# Side-chain substitutions in a minibinder for a bacterial nucleotide pyrophosphatase

The site addressed here, on a nucleotide pyrophosphatase from Candidatus Aminicenantes bacterium, mixes greasy and charged surface. Its helices and loops present methionines, aromatic rings and aliphatic side chains close to both acidic and basic groups. A binder has to cover the nonpolar parts while accommodating the charges around them.

Target sequence: MMKQIYIVSGLPRSGTSMLMQILDAGGLPVASDAKRKPDRSNPKGYLEVESIIDKLKDNPDYVFNFEDKVLKVIAYGLQYLPPGNYKLIYVNRNIEEILDSMEEMMRAKDEERDDTKKAFIKLNNKTKADIKEREDMQVLFVNYNEILSSPKKHLEDIHCFLEERNLDLEKMIEVVDGKLYRQRRER

Starting binder sequence: NAEELFRMNQELIKILSKDEDLIEEAKELKEKLEKFEPSSEDMEEFKQMQIGLLDDYIEEQKKK

Folding the sequences together gives this model.
């Protein structure tokens, strides 16, 4: 019997780390290798598996170590998930915010920004089309900006999608409220 | 480390945006990216996305 594997995915800088924090707070066991150091996107540093895409390329069955857990795999890595039993949450974000976040991370202006944007949109659209066609995946699309603007409404949708896990919705909401509080103070 | 990854991204985007067959340049850049050792998860994700864009480009050019 194949157990459920949970995936959080999206383009880099789309809010996948925030969603991992939300699910962790809600009580969903997180796949991690404990060696990852904290950073601004993952202050605890244990919500990811180091080099997961390379590990899946080398041995796709590695993913089955994470049954009943949530694993973060960005958009490009989804093609390396073997046939299985997945619930996938795909995070979208305003493309201009993604591009701004990339420039901030790199501490540099993207001189080719319009072409970068086209490339990112193309990859995102291809990925979303591909996962919709996979019969072994149940997919929920969410929007980072909508979660921040109406957290209770959109986290209820996530909670419903994951109803078998009986996650703590209030703790999930607290993660978003805490982020919104910090953002207001930093302005 | 971030400066090197940024320069490779700029080279990548120029390859993708030109109306030319640049398969060999794309393969050379992919090899550089594969050897790059990211210092953070953010850099790892950015590296893997660049590799993905190059793989898609190479596949598309072979069909032409």
């Amino acid at each position: 019997m194949m157990k459920q594997i949970y995936i959080v995915s999206g383009l880099p800088r789309s809010g996948t780390s925030m969603l991992m924090q939300i699910l962790d707070a809600g009580g969903l066991p997180v796949a991690s290798d404990a060696k990852r150091k904290p950073d601004r996107s993952n202050p605890k540093g244990y919500l990811e598996v180091e080099s997961i895409i390379d590990k899946l390329k080398d041995n796709p069955d590695y993913v089955f170590n994470f049954e009943d857990k949530v694993l973060k795999v960005i958009a490009y890595g989804l093609q390396y998930l073997p046939p299985g039993n997945y619930k996938l949450i795909y995070v979208n974000r305003n493309i201009e915010e993604i591009l701004d976040s990339m420039e901030e991370m790199m501490r540099a202006k993207d001189e080719e920004r319009d072409d970068t944007k086209k490339a990112f949109i193309k990859l995102n659209n291809k990925t979303k089309a591909d996962i919709k066609e996979r019969e072994d995946m149940q997919v929920l699309f969410v929007n980072y900006n909508e979660i921040l603007s109406s957290p209770k409404k959109h986290l209820e949708d996530i909670h419903c999608f994951l109803e078998e896990r009986n996650l703590d919705l209030e703790k999930m909401i607290e993660v978003v409220d805490g982020k919104l509080y910090r953002q207001r103070r930093e302005r | 480390n971030a400066e090197e990854l940024f320069r490779m991204n700029q080279e990548l985007i120029k390859i993708l945006s030109k109306d030319e067959d640049l398969i060999e340049e794309a393969k050379e850049l992919k090899e550089k990216l594969e050897k790059f050792e990211p210092s953070s998860e953010d850099m790892e994700e950015f590296k893997q996305m660049q590799i993905g864009l190059l793989d898609d480009y190479i596949e598309e050019q072979k069909k032409k």

The 64-residue binder meets the target through its first and third helices. Each step alters the parent, meaning the best design up to that point, and is compared with it. All structures and outcomes are computed predictions, with nothing measured in a laboratory.

## 1. Positions 46 and 49

Changing Phe46 to Leu and Met49 to Arg, both in the binder's third helix, scores far below the parent. In the parent, Phe46 rests on the target's Met102, Met105 and Met106, and Met49 on its Pro12, Phe120 and Leu123. The variant yields no reliable bound structure. Forcing a charge into a nonpolar site is a plausible cause, although the smaller residue at 46 may contribute.

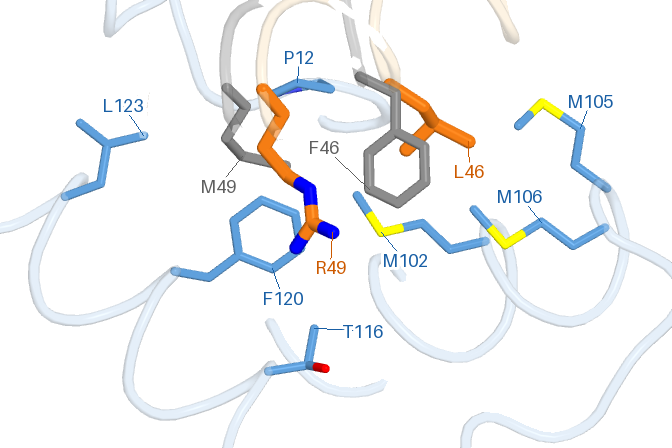
Met49 to Arg and Phe46 to Leu, with old side chains gray, new ones orange and target residues, including Met102, Phe120 and Leu123, blue. Dashes in these pictures mark polar contacts in a single prediction; the discussion ignores those that don't recur across predictions.

## 2. Position 48

Gln48 to Phe, in the third helix, is predicted to improve binding. The glutamine touches the target's Ile53 and hydrogen-bonds to its Asp54, whereas the ring lies against both Ile53 and Tyr76. The added nonpolar contact apparently outweighs the loss of that hydrogen bond and of another between binder Asp55 and target Tyr76. Phe48 is carried forward.

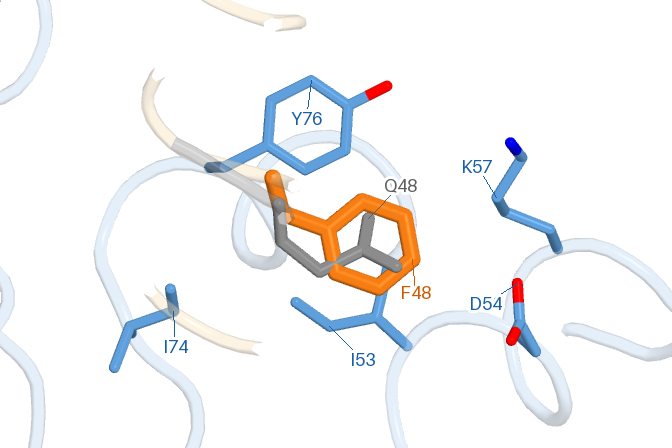
Gln48 to Phe beside target Ile53, Asp54 and Tyr76.

## 3. Position 56

Asp56 to Asn leaves the ranking essentially unchanged. This residue, late in the third helix, gives up its salt bridge with the target's Lys126 but still touches that side chain. The charge pair seems to add little, and the parent is retained.

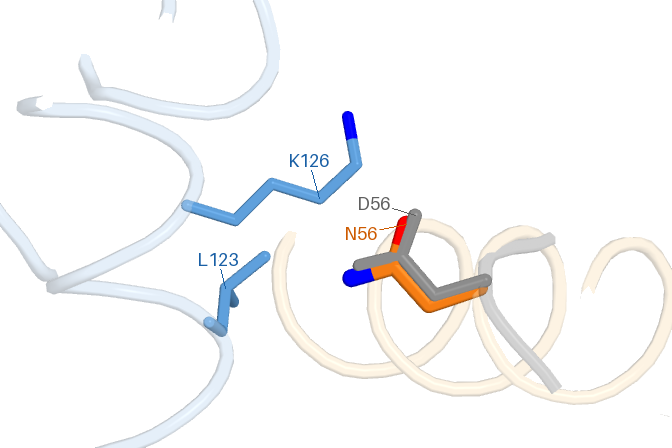
Asp56 to Asn near target Leu123 and Lys126.

## 4. Positions 16 and 48

With Leu16 to Arg and Phe48 to Leu, the modelled interaction gets much weaker. Leu16, in the first helix, only grazes the target's Ala119, and arginine puts a positive charge near its Lys122. Leu48 still reaches target Ile53 and Tyr76, while binder Ser17 and Asp56 lose contacts. Repulsion, the missing ring or both could be responsible. Neither substitution is kept.

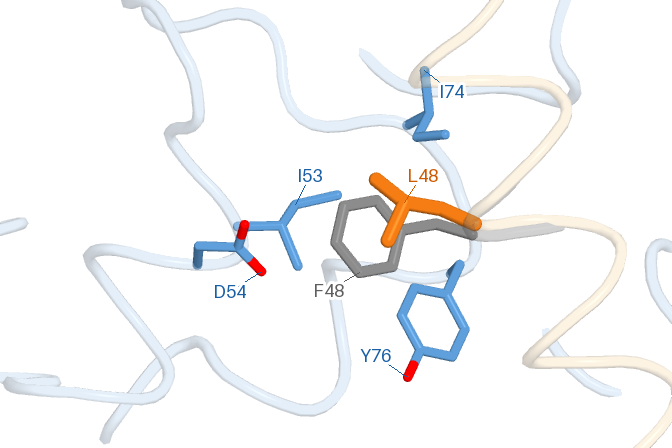
Phe48 to Leu with target Ile53, Ile74 and Tyr76.

## 5. Positions 45 and 48

The combination of Glu45 to Leu and Phe48 to Pro ranks far lower and is discarded. The parent's Glu45 lies over the target's Pro12 and Ile74 and forms a salt bridge with Lys72, on a target strand. The variant cannot be placed on the target with confidence. Leucine cannot form that bridge, and proline both removes the ring and probably distorts the third helix, since it lacks a backbone amide hydrogen.

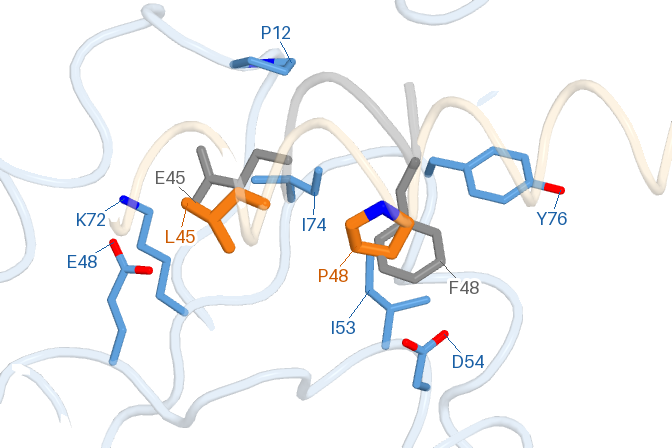
Glu45 to Leu and Phe48 to Pro among target Pro12, Ile53, Lys72, Ile74 and Tyr76.

## 6. Position 41

Glu41 to Asp, near the start of the third helix, scores level with the parent. Both acids sit close to the target's Glu48. The shorter one forms a salt bridge with target Arg36 but also approaches target Asp39, so attraction and repulsion may cancel. Glu41 stays.

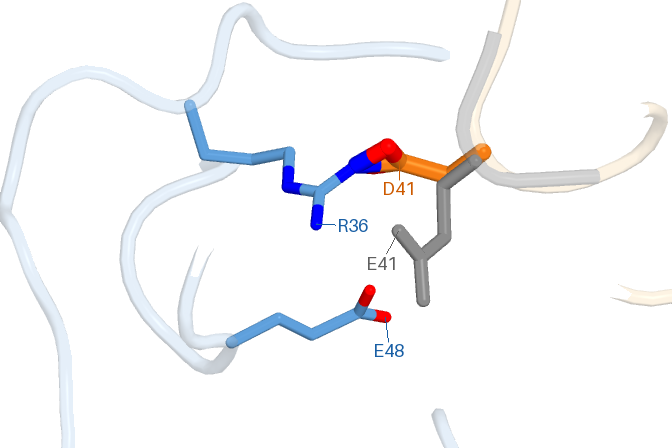
Glu41 to Asp near target Arg36 and Glu48.

## 7. Positions 45 and 49

A variant carrying Glu45 to Asp and Met49 to Phe underperforms in silico. Asp45 preserves the contacts with target Pro12, Ile74 and Lys72, and Phe49 meets the same target Leu11, Pro12, Phe120 and Leu123 as the methionine. These contacts do not explain the decline. Binder Leu53 does lose touch with target Phe120, perhaps because the rigid ring crowds the site. The parent stands.

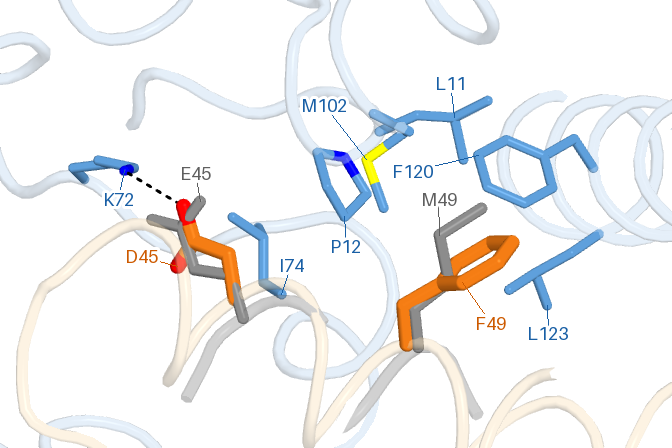
Met49 to Phe and Glu45 to Asp with target Leu11, Pro12, Lys72, Phe120 and Leu123.

## 8. Positions 45 and 53

Glu45 to Gly together with Leu53 to Ile is predicted to impair binding. Glycine loses the salt bridge to the target's Lys72 and most of the contact with its Pro12 and Ile74. Further along the third helix, Ile53 keeps target Ala119 and Phe120 but no longer reaches Leu123. Both substitutions reduce coverage, and both residues favor a helix less than those they replace, so either may be at fault. The pair is dropped.

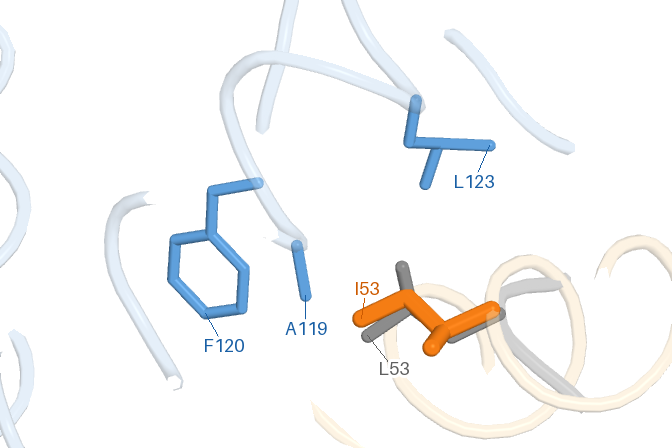
Leu53 to Ile against target Ala119, Phe120 and Leu123.

## 9. Positions 5 and 49

Introducing Leu5 to Phe and Met49 to Leu outperforms the parent in silico. In the first helix, Leu5 scarcely reaches the target's Met106, while Phe5 lies against both Met105 and Met106, whose polarizable side chains suit an aromatic ring. Binder Ala2 and Asn9 also settle onto target methionines, although Gln10 loses its hydrogen bond to target Asp110. Leu49 keeps the nonpolar partners of Met49. Wider coverage of the methionines may explain the gain, but neither substitution is tested alone. Both enter the parent.

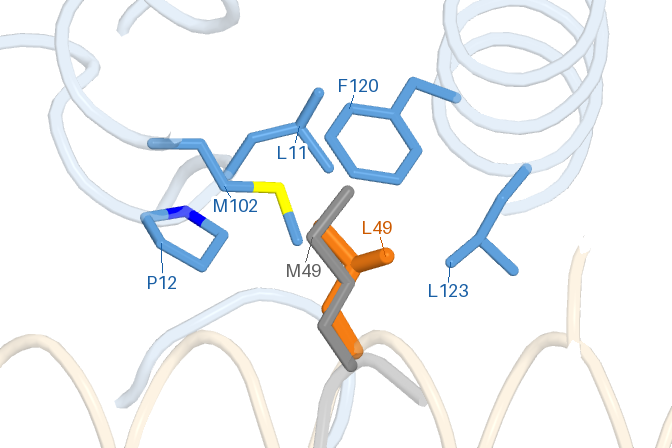
Met49 to Leu among target Leu11, Pro12, Phe120 and Leu123.

## 10. Position 46

Phe46 to Gln makes no appreciable difference to the ranking. The ring in this parent spans the target's Pro12, Arg13, Ile98, Met102, Met105 and Phe120, whereas glutamine touches only Met102, Met105 and Met106. The first helix trades some contacts near its start for others at binder Ile13, Leu16 and Ser17, which may compensate. Phe46 is retained, but its apparent dispensability makes Arg49 the likelier cause of the loss in step 1.

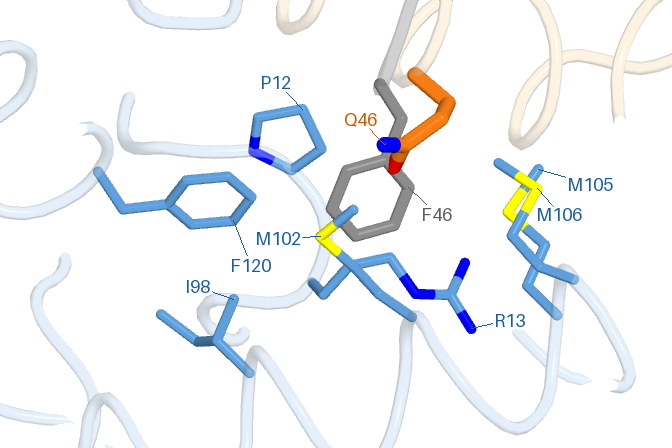
Phe46 to Gln with target Pro12, Ile98, Met102, Met105 and Phe120.

## 11. Positions 46 and 56

Pairing Phe46 to Gln with Asp56 to Met also ranks alongside the parent. Gln46 again touches only the target's methionines. Met56 exchanges the salt bridge to target Lys126 for contact with Lys122 and Leu123. Since Gln46 alone gives a similar result, a nonpolar residue at 56 appears to add nothing. The parent is unchanged.

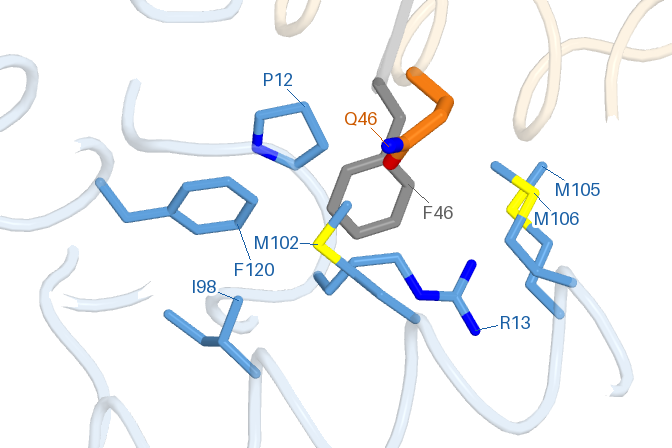
Phe46 to Gln beside target Met102, Met105 and Met106.

## 12. Positions 41 and 48

With Glu41 to Gln and Phe48 to Tyr, the modelled interaction holds steady. Gln41 gives up a salt bridge with the target's Lys72, escapes the repulsion from its Glu48, and hydrogen-bonds to Arg36 and Glu48. Tyr48 keeps the ring against target Ile53 and Tyr76 and adds a hydrogen bond to Asp54. The new bonds bring no net gain, possibly because they only replace bonds to water. Neither substitution is adopted.

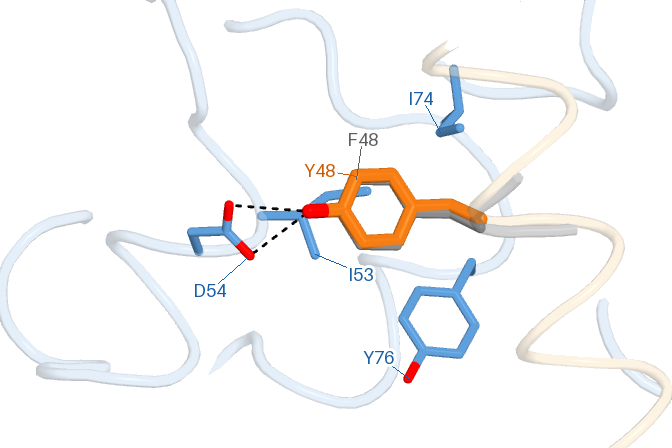
Phe48 to Tyr near target Ile53, Asp54 and Tyr76.

## 13. Positions 9 and 41

The design with Asn9 to His and Glu41 to Asn scores above the parent. In the first helix, His9 keeps the asparagine's contacts with target Met102 and Met106, extends to Thr116, and hydrogen-bonds to Asp110 and Thr116. An imidazole suits this border because it offers both a flat face and polar nitrogens. Asn41 largely withdraws from target Glu48 and Lys72, shedding a repulsion along with a salt bridge. The contacts point toward His9, though the two effects are not separated. Both substitutions are carried forward.

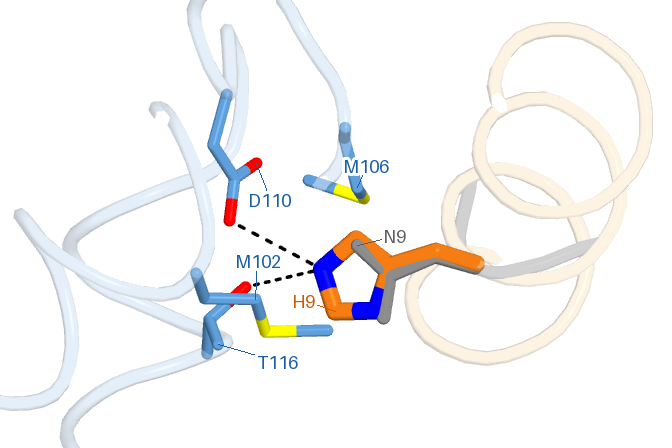
Asn9 to His among target Met102, Met106, Asp110 and Thr116.

## 14. Position 56

Asp56 to Tyr ranks neither higher nor lower. The aspartate touches the target's Lys126, and the ring adds Lys122 and Leu123. Meanwhile binder Phe46 loses contact with target Phe120, and Leu49 with Leu123, so gains at the edge may be offset nearer the center. Asp56 remains.

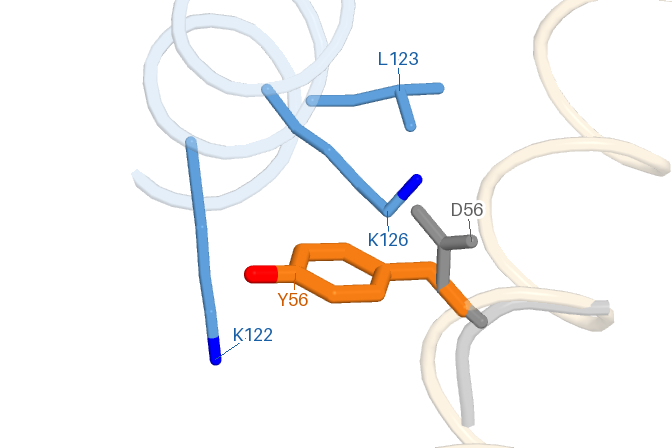
Asp56 to Tyr with target Lys122, Leu123 and Lys126.

## 15. Positions 55 and 56

Asp55 to Gln combined with Asp56 to His has no clear effect on predicted binding. Asp55 only brushes the target's Tyr76, while the longer glutamine hydrogen-bonds to its Gln79. His56 touches target Leu123 as well as Lys126, but binder Phe46 and Leu49 lose the same contacts as in step 14. This end of the third helix seems not to need its negative charges. The parent is kept.

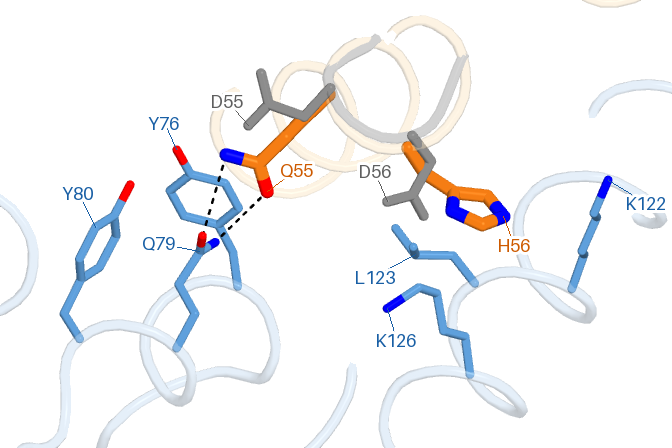
Asp56 to His and Asp55 to Gln near target Tyr76, Gln79, Leu123 and Lys126.

## 16. Positions 5 and 55

Substituting Phe5 to Ala and Asp55 to Phe lowers the ranking. Ala5 no longer reaches the target's Met105 and Met106, and binder Ala2 and His9 also lose their methionine contacts. Phe55 finds no lasting partner in place of the aspartate's marginal contact with target Tyr76. Uncovering the methionines is the likelier cause, consistent with step 9, but a cost from Phe55 cannot be excluded. Both are set aside.

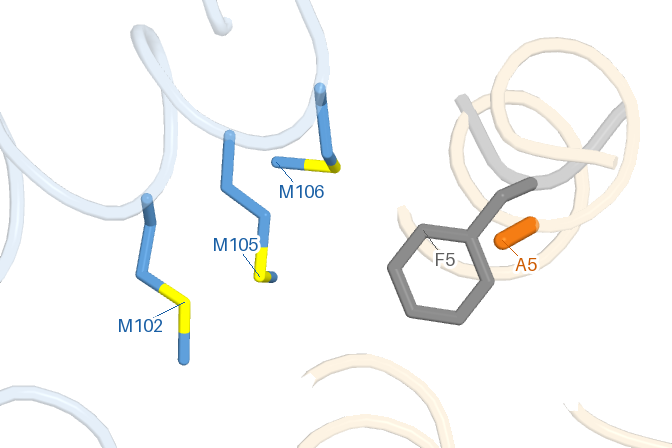
Phe5 to Ala beside target Met102, Met105 and Met106.

## 17. Positions 17 and 45

Ser17 to Tyr with Glu45 to Ile scores below the parent. In the first helix, serine hardly meets the target's Asp115, whereas tyrosine lies against Asp115, Lys118 and Ala119 and hydrogen-bonds to the Ala119 backbone. Ile45 keeps target Pro12 and Ile74 but loses the Lys72 salt bridge. The binder shifts, parting its Phe5 from target Met105 and its Asp42 from target Arg13. The added bulk, the lost bridge or both may drive this, and the variant is not kept.

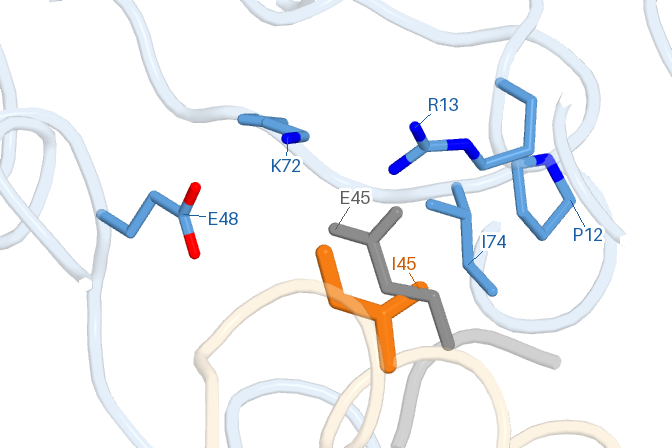
Glu45 to Ile with target Pro12, Lys72 and Ile74.

## The best design and what the target favors

The best design is that of step 13, carrying Leu5 to Phe, Asn9 to His, Glu41 to Asn, Gln48 to Phe and Met49 to Leu. It ranks far above the starting binder, and its interface is predicted with confidence.

Final binder sequence: NAEEFFRMHQELIKILSKDEDLIEEAKELKEKLEKFEPSSNDMEEFKFLQIGLLDDYIEEQKKK

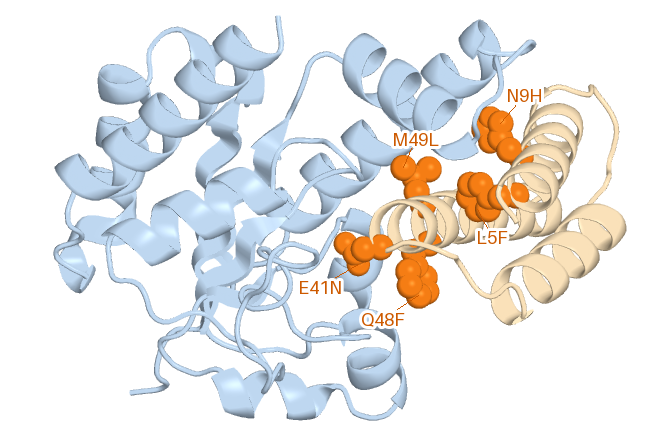
The final complex, with the target pale blue, the binder pale orange and side chains that differ from the start as orange spheres.

The predictions favor a nonpolar center with well-placed polar groups at its border. On the binder's third helix, they favor an aromatic ring at 48 against target Ile53 and Tyr76, the only gain traced to a single substitution. Leucines at 49 and 53 cover target Phe120 and Leu123. Glu45 lies over target Pro12 and Ile74 while pairing with Lys72, and every variant that replaces it ranks lower, though always with a second substitution present. On the first helix, the preferred design has a ring at 5 over target Met105 and Met106, and a histidine at 9 linking the methionine surface to target Asp110 and Thr116.

Binder positions 41 and 56 accept varied side chains, and 46 tolerates glutamine despite the ring's broad contacts. Extra contacts at the rim do not reliably improve predicted binding. On the evidence of paired substitutions, the features to avoid are a charge or a bulky ring at 49, arginine at 16 near target Lys122, proline or glycine within the third helix, and smaller side chains that uncover the target's methionines at position 5.